# Fitting a minibinder to a bacterial DNA-binding protein

A tryptophan sits on a helix of this target, a bacterial DNA-binding protein, among the leucines, valine and isoleucine of the binding site. An 83-residue minibinder approaches it with its first and fifth helices. All structures and outcomes here are a structural model's predictions, plausible but untested by experiment.

The target sequence is MAGLEPAHGDEILTIKEVAANLRLAARTLRQWADVGIIPAFKLGRQWRFRRTDIENWLRGGADRRKFDG

The starting binder is SEETRRIVSDLLIKFAEYAMKGYSEKEIEKKLKEEFKDDEEYVDLLMKFMKENGIKAKDIKKNFYKYFEEFLEYADKKLEENQ

Computed backbone of the complex, before any changes:
């Protein structure tokens, strides 16, 4: 459940993992990904999420700016 | 409730989609009421929530999860008051 612990930011997450963390039904998260509301990419037919992209998105921006320190 | 979370999510997704297409807030409100006929009270609550907080249509997508949670809490409170 609290699987978005800190650490390295390159972990790849599934629909199930992200939906649980955000307290969303999987269907809802899939809809958000389909529309482009949440940063996601497809691996085959399945949505996948980069942990750092989700963390940045949650911190207050749909704008995924790069941060080089 | 889960039902409230689903309705709020569906509503905000459609709002964001229409806003990205360039529809005015008045046009979006009208479209949402037609699409959410059984849940028109949620459309009214969303418009009120945005007005009270100075939120513009263009802002919804930029802070989607934040507004989803804030509006959900707002709607829960308003619907509870109506009991």

That tryptophan is the target's Trp32. At the start, the binder's Ser9 hydrogen-bonds to it, and the binder's Ile13, Phe64, Tyr65 and Phe68 rest against it. Every change is made in the binder, and each variant is compared with the incumbent, the best design so far.

## F64M

Is predicted binding gained or reduced with F64M? Reduced. In the binder's fifth helix, Phe64 lies against the target's Trp32, Ile37 and Trp57. With methionine there, the model cannot place the binder with confidence, so the new contacts are unknown. A flexible chain may be a poor substitute for a flat ring beside two tryptophans. Phe64 stays.

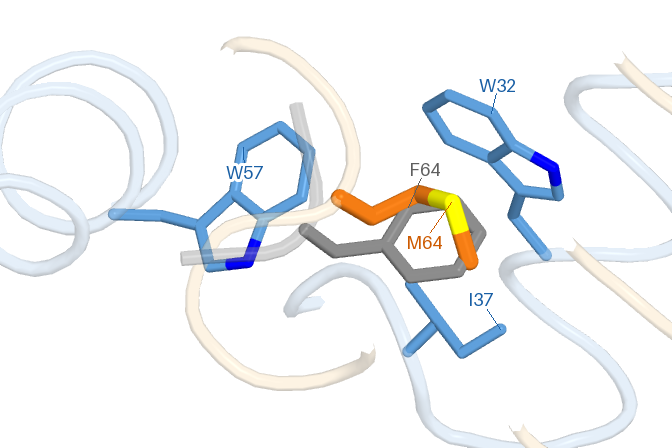
F64M is shown with the target's Trp32, Ile37 and Trp57, with the old side chain gray, the new one orange and target residues blue. Each close-up shows one of several predicted models, with close polar atoms joined by dashes; the text counts only contacts that most of the models share.

## I13V

Would I13V be expected to help or hurt the interaction? Help. Ile13, in the binder's first helix, leans on the target's Trp32, whereas valine, one carbon smaller, meets its Val35 and Ile37. The binder's Lys61 stops packing on Ile37, and its Arg5 is no longer close to the target's like-charged Arg23. A better hydrophobic fit and less repulsion could both contribute. This variant becomes the incumbent.

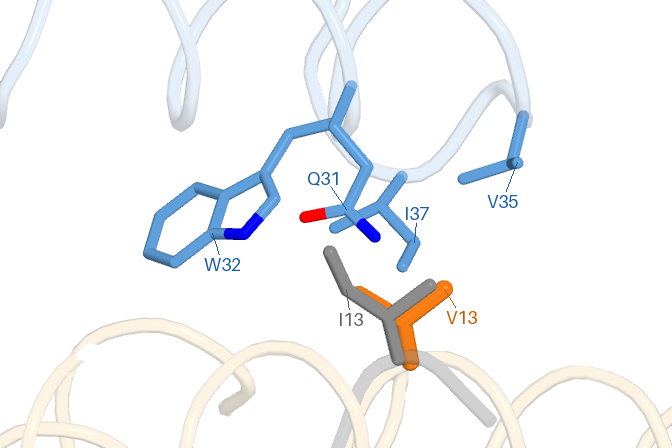
I13V is shown beside the target's Gln31, Trp32, Val35 and Ile37.

## S9N

Which word fits the S9N variant's modelled binding, stronger or weaker? Neither; it is about equal. Like serine, asparagine at this first-helix position hydrogen-bonds to the target's Trp32, and it adds a bond to Gln31. Meanwhile the binder's Phe68 loses the target's Leu24, which may offset the extra bond. Ser9 is retained.

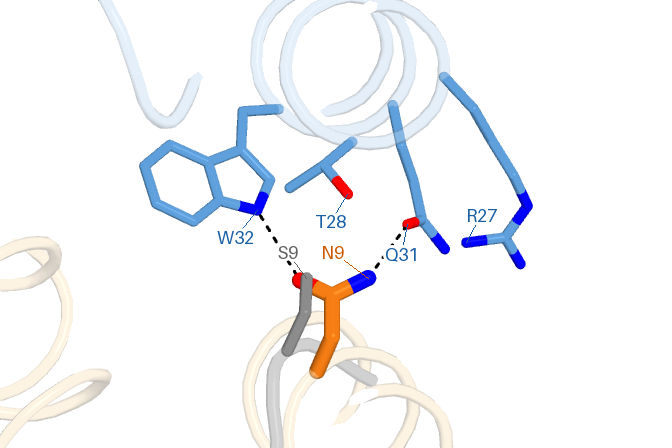
S9N is shown with the target's Arg27, Thr28, Gln31 and Trp32.

## N63H/Y65I

Is N63H/Y65I a predicted gain, loss or wash? A large loss. The binder's Tyr65, in helix five, hydrogen-bonds to the backbone of the target's Leu22 and packs against Leu22, Trp32, Trp57 and Leu58. Isoleucine keeps only the tryptophans. In the preceding loop, His63 grazes the target's Gly60 and Gly61, where asparagine had no lasting contact. Losing the tyrosine's reach is the likelier cause, though the changes come together. Neither is kept.

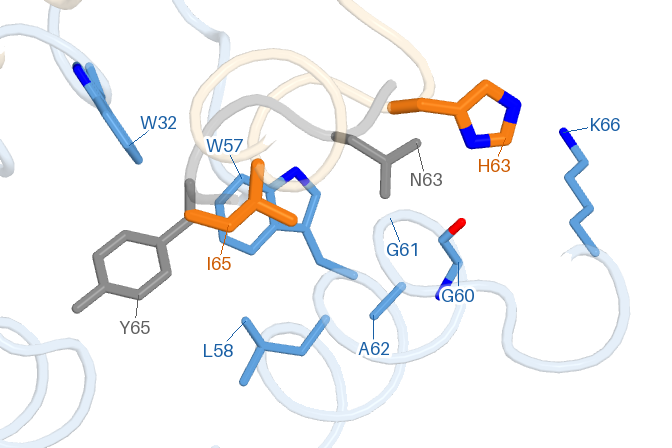
N63H/Y65I is shown with target residues including Trp32, Trp57, Leu58, Gly60 and Gly61.

## M20R/F68Y

Does computed binding rise or fall with M20R/F68Y? It rises. Neither methionine nor arginine at position 20, in the binder's first helix, holds a steady contact here. Tyr68, in the fifth, covers the target's Leu24 and Trp32 just as phenylalanine does. The contacts do not explain the improvement, and neither change can claim it alone. Both pass into the new incumbent.

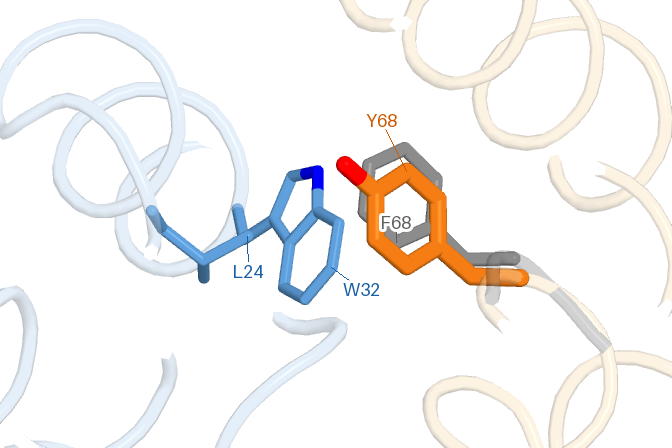
The F68Y part of the variant is shown against the target's Leu24 and Trp32.

## K61R/Y68R

Should K61R/Y68R help or hurt, according to the model? Hurt, and badly. In the incumbent, the binder's Lys61 in helix four only brushes the target's Gly36 and Ile37, while Tyr68 packs on Leu24 and Trp32. The variant has no reliable bound arrangement. Putting a charge in place of a ring on that hydrophobic surface is a plausible cause, but K61R may share the blame. Both are dropped.

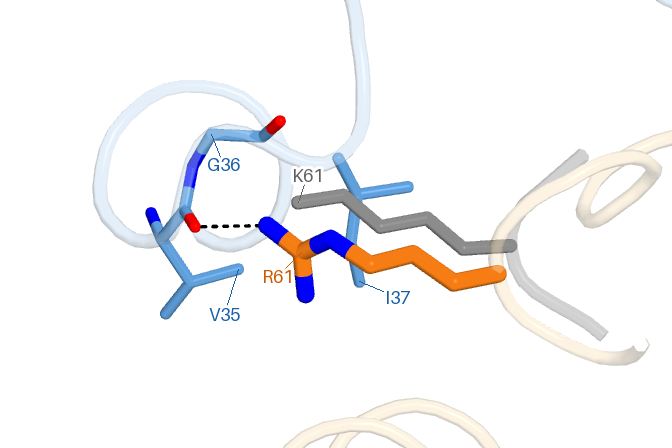
The K61R part of the variant is shown near the target's Val35, Gly36 and Ile37.

## F64M alongside Val13, Arg20 and Tyr68

On this incumbent, does F64M make predicted binding stronger or weaker? Weaker. Methionine keeps the target's Trp32 and Ile37 but misses Trp57, suggesting that it takes the ring to span all three. The binder's Tyr65 picks up the target's Leu24, while its Arg6 comes near the target's Arg27, a potentially repulsive pairing. The incumbent stands.

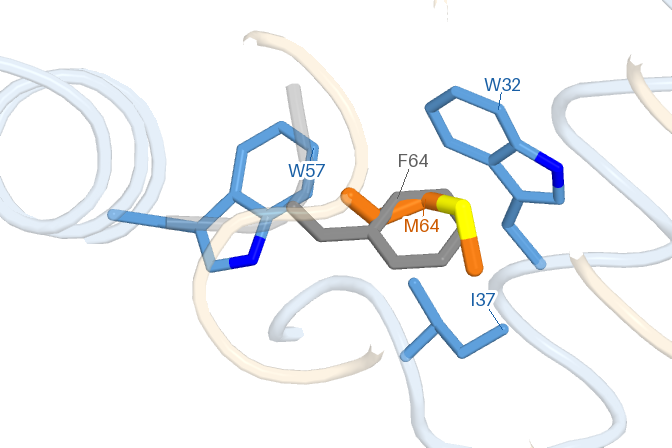
F64M is shown among the target's Trp32, Ile37 and Trp57.

## S9G/N63S

What does the model make of S9G/N63S: gain, loss or wash? A heavy loss. Glycine gives up Ser9's hydrogen bond and scarcely meets the target's Trp32, although the binder's Val13 now packs there. In the loop, Asn63 skims the target's Arg59 and Gly60, and serine skims only Gly60. The missing bond and glycine's tendency to loosen helices are reasonable suspects, but S9G is not tested alone. Neither change survives.

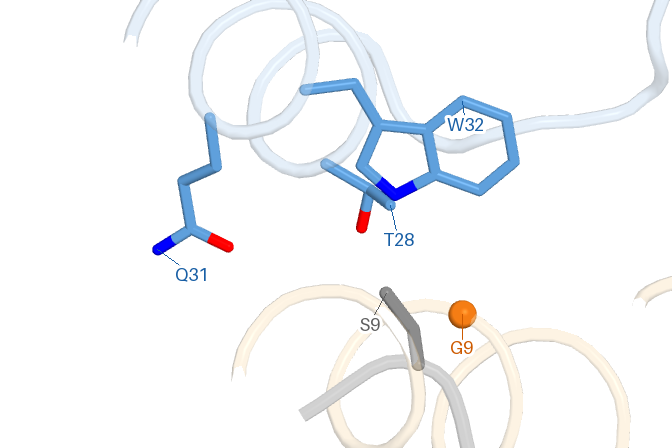
The S9G part of the variant is shown with the target's Thr28, Gln31 and Trp32.

## A16V

Is binding expected to be gained or reduced with A16V? Gained. Ala16, in the binder's first helix, makes no steady contact, but valine's two extra methyl groups let it reach the target's Ile37. One turn along, the binder's Arg20 now hydrogen-bonds to the backbone of the target's Val35 and Gly36. The added packing may settle this stretch of helix so that the arginine can engage. Val16 joins the incumbent.

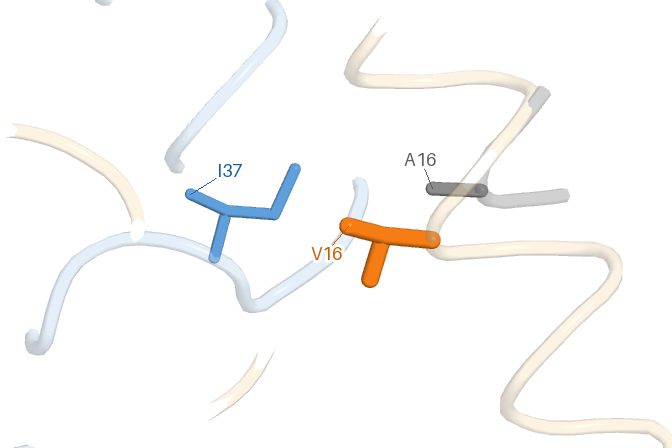
A16V is shown next to the target's Ile37.

## Y65H

Would Y65H help or hurt the modelled interaction? Hurt, by a wide margin. Histidine still touches the target's Leu22, Trp32, Trp57 and Leu58, but the hydrogen bond to Leu22's backbone is gone. Its shorter, more polar ring probably cannot match tyrosine's reach or its fit among hydrophobic neighbors. Having the same neighbors does not guarantee the same interaction. Tyr65 stays.

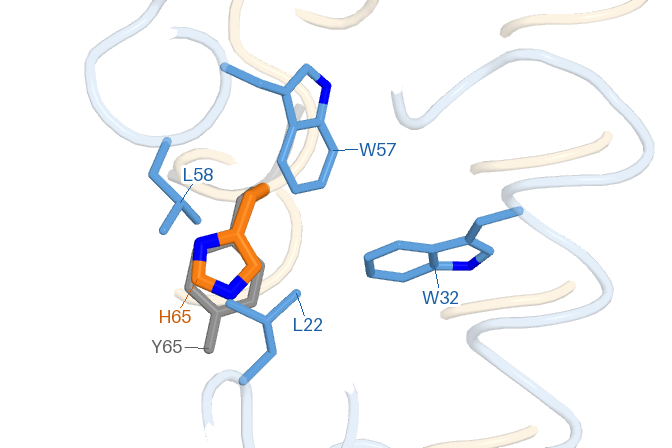
Y65H is shown with the target's Leu22, Trp32, Trp57 and Leu58.

## F64M alongside Val16

With Val16 in place, is the F64M variant's computed binding stronger or weaker? Much weaker. Once more, methionine holds the target's Trp32 and Ile37 and lets go of Trp57. The added contacts on the binder's first helix apparently cannot make up for the missing ring on its fifth. The incumbent keeps phenylalanine.

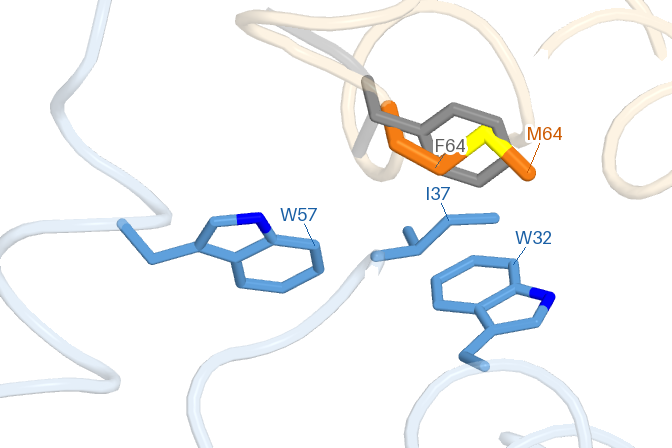
F64M is shown facing the target's Trp32, Ile37 and Trp57.

## N63L

Does N63L come out as a predicted gain, loss or wash? A wash. Leucine in the binder's loop packs against the target's Arg59 and Gly60, which asparagine only grazes. These residues lie at the edge of the site, where a closer touch perhaps buries too little hydrophobic surface to matter. Asn63 remains.

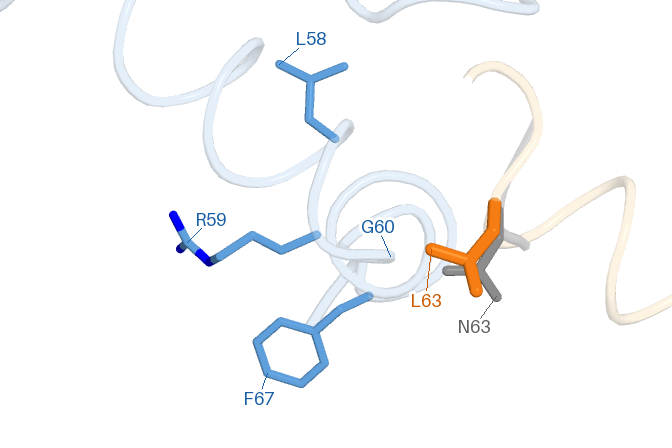
N63L is shown near the target's Leu58, Arg59, Gly60 and Phe67.

## N63H/F64M

Is modelled binding improved or reduced with N63H/F64M? Reduced. The binder's His63 rests on the target's Gly60, and its Tyr65 gains Leu24, but Met64 again falls short of the target's Trp57. The result agrees with F64M alone, while histidine's own effect is uncertain. The pair is set aside.

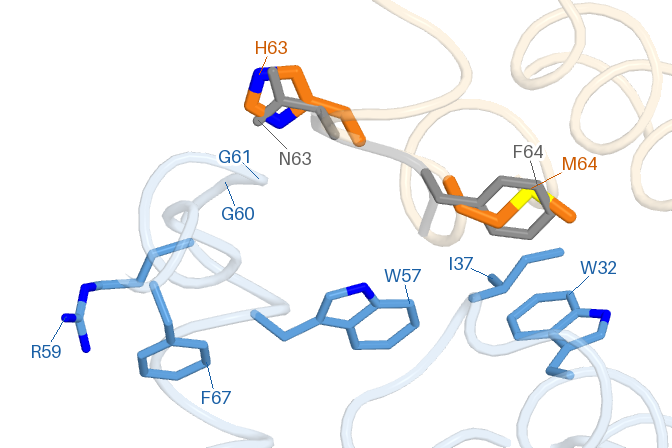
N63H/F64M is shown with target residues including Trp32, Ile37, Trp57 and Gly60.

## R20L

Is R20L predicted to help or hurt? Hurt, severely. The binder's Arg20 hydrogen-bonds to the backbone of the target's Val35 and Gly36, where a helix gives way to a loop. Such places often expose carbonyl oxygens that suit arginine's long, positively charged side chain. Leucine cannot donate those bonds and finds no steady contact. Arg20 is kept.

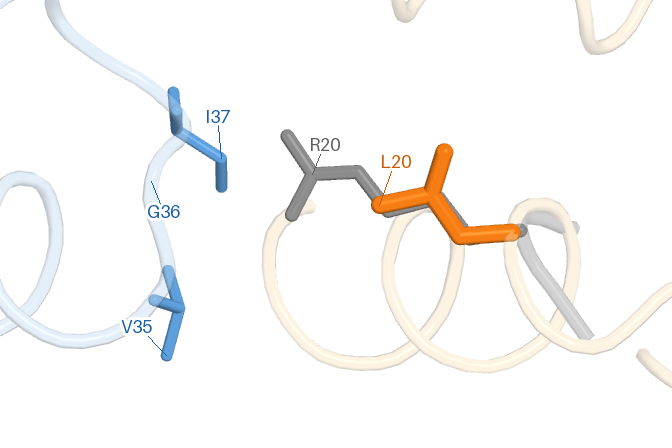
R20L is shown beside the target's Val35, Gly36 and Ile37.

## N63H/Y65H

Stronger or weaker: what is the prediction for N63H/Y65H? Far weaker. The binder's His65 retains the target's Trp32, Trp57 and Leu58 but loses both the packing and the bond at Leu22. His63 skims the target's Arg59 and Gly60 much as asparagine does, and the binder's Ser9 adds a bond to Gln31. Since Y65H alone is so costly, it probably accounts for most of the drop. The incumbent holds.

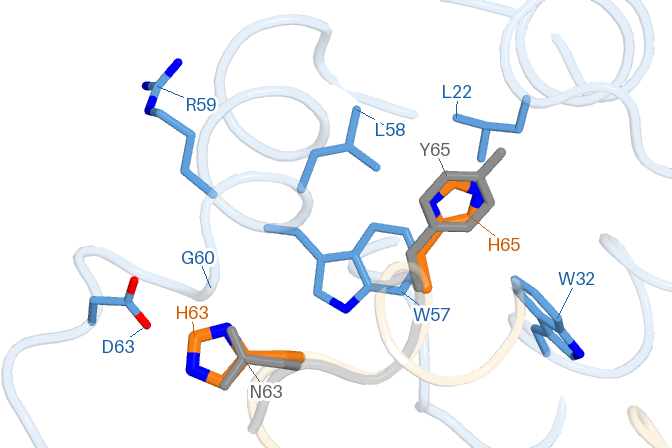
N63H/Y65H is shown with target residues including Leu22, Trp32, Trp57, Leu58, Arg59 and Gly60.

## R20H

Does R20H compute as a gain, a loss or a wash? A loss. Histidine can donate a hydrogen bond, yet it replaces neither of Arg20's links to the target's Val35 and Gly36 and makes no lasting contact. It is probably too short, and it is usually uncharged. Arginine stays.

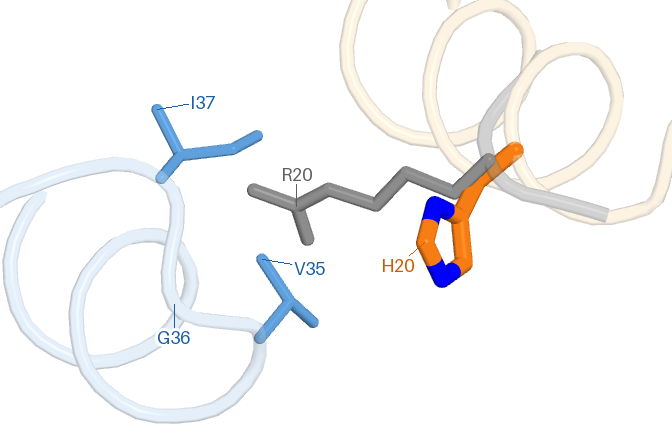
R20H is shown near the target's Val35, Gly36 and Ile37.

## R5I

Is predicted binding gained or reduced with R5I? Reduced. Arg5, early in the binder's first helix, makes only glancing contact with the target's Arg23, and isoleucine makes no steady contact at all. So small a difference hardly explains the result. An exposed helical position may simply suit arginine better than a branched hydrophobic residue. Arg5 is retained.

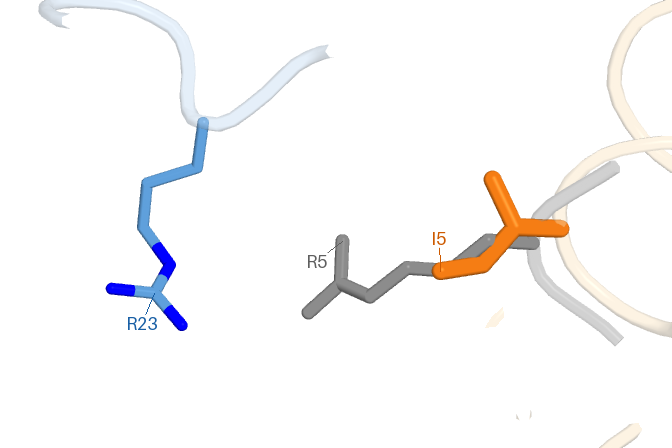
R5I is shown with the target's Arg23.

## K37P/Y65H

Would K37P/Y65H help or hurt in the model? Hurt, greatly. The binder's position 37 lies in a loop and has no steady target contact as lysine or proline. His65 again loses the target's Leu22 while keeping Trp32, Trp57 and Leu58, and the binder's Arg6 comes to rest on the target's Arg27. Y65H could explain the loss by itself, leaving proline's effect unknown. Neither is adopted.

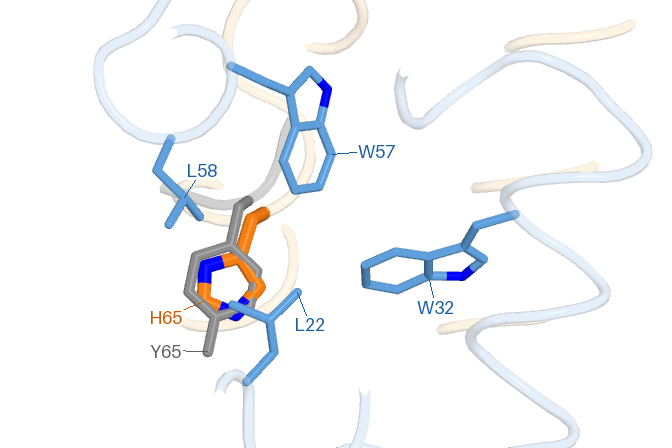
The Y65H part of the variant is shown with the target's Leu22, Trp32, Trp57 and Leu58.

## R20Q

Is the R20Q variant's expected binding stronger or weaker? Weaker. Glutamine is flexible and can donate hydrogen bonds, but it makes no steady contact, and the bonds to the target's Val35 and Gly36 disappear. Like leucine and histidine, it lacks arginine's length and firm positive charge, either of which may matter. The incumbent is unchanged.

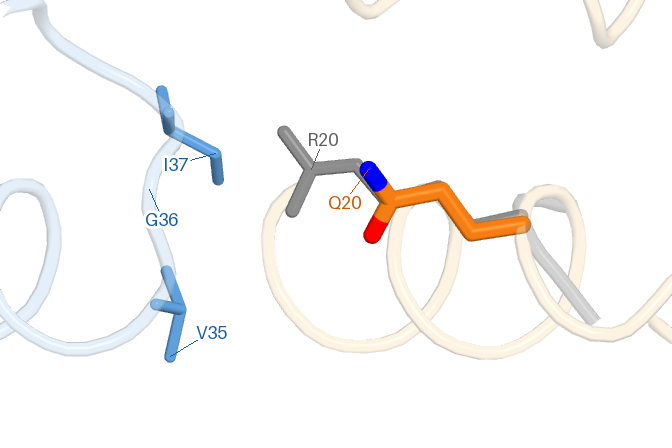
R20Q is shown beside the target's Val35, Gly36 and Ile37.

## What this target wants from a binder

The best design carries I13V/A16V/M20R/F68Y. It is predicted to bind far better than the starting design, with a confidently modelled interface.

Its sequence is SEETRRIVSDLLVKFVEYARKGYSEKEIEKKLKEEFKDDEEYVDLLMKFMKENGIKAKDIKKNFYKYYEEFLEYADKKLEENQ

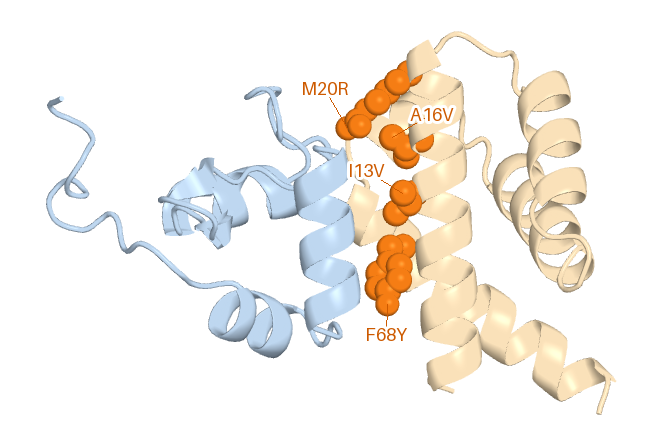
The final complex is shown with the target pale blue, the binder pale orange and the side chains that differ from the start as orange spheres.

The predictions favor aromatic rings from the binder's fifth helix around the target's Trp32. Phe64 spans the target's Trp32, Ile37 and Trp57. Tyr65 fits among the target's Leu22, Trp32, Trp57 and Leu58 and bonds to Leu22's backbone. Binder position 68 covers the target's Leu24 and Trp32 as either phenylalanine or tyrosine.

On the binder's first helix, they favor compact hydrophobic side chains: Val13 against the target's Gln31, Val35 and Ile37, and Val16 against Ile37, with Glu17 also resting on Val35. Hydrogen bonds flank this patch. Serine or asparagine at binder position 9 bonds to the target's Trp32, and Arg20, once Val16 is present, reaches the backbone of the target's Val35 and Gly36.

The predictions argue against methionine at binder position 64, histidine at 65, isoleucine at 5, and leucine, histidine or glutamine at 20. Isoleucine at 65, arginine at 68 and glycine at 9 are also suspect, though each appears only with another change. Extra packing from loop position 63 brings no computed benefit.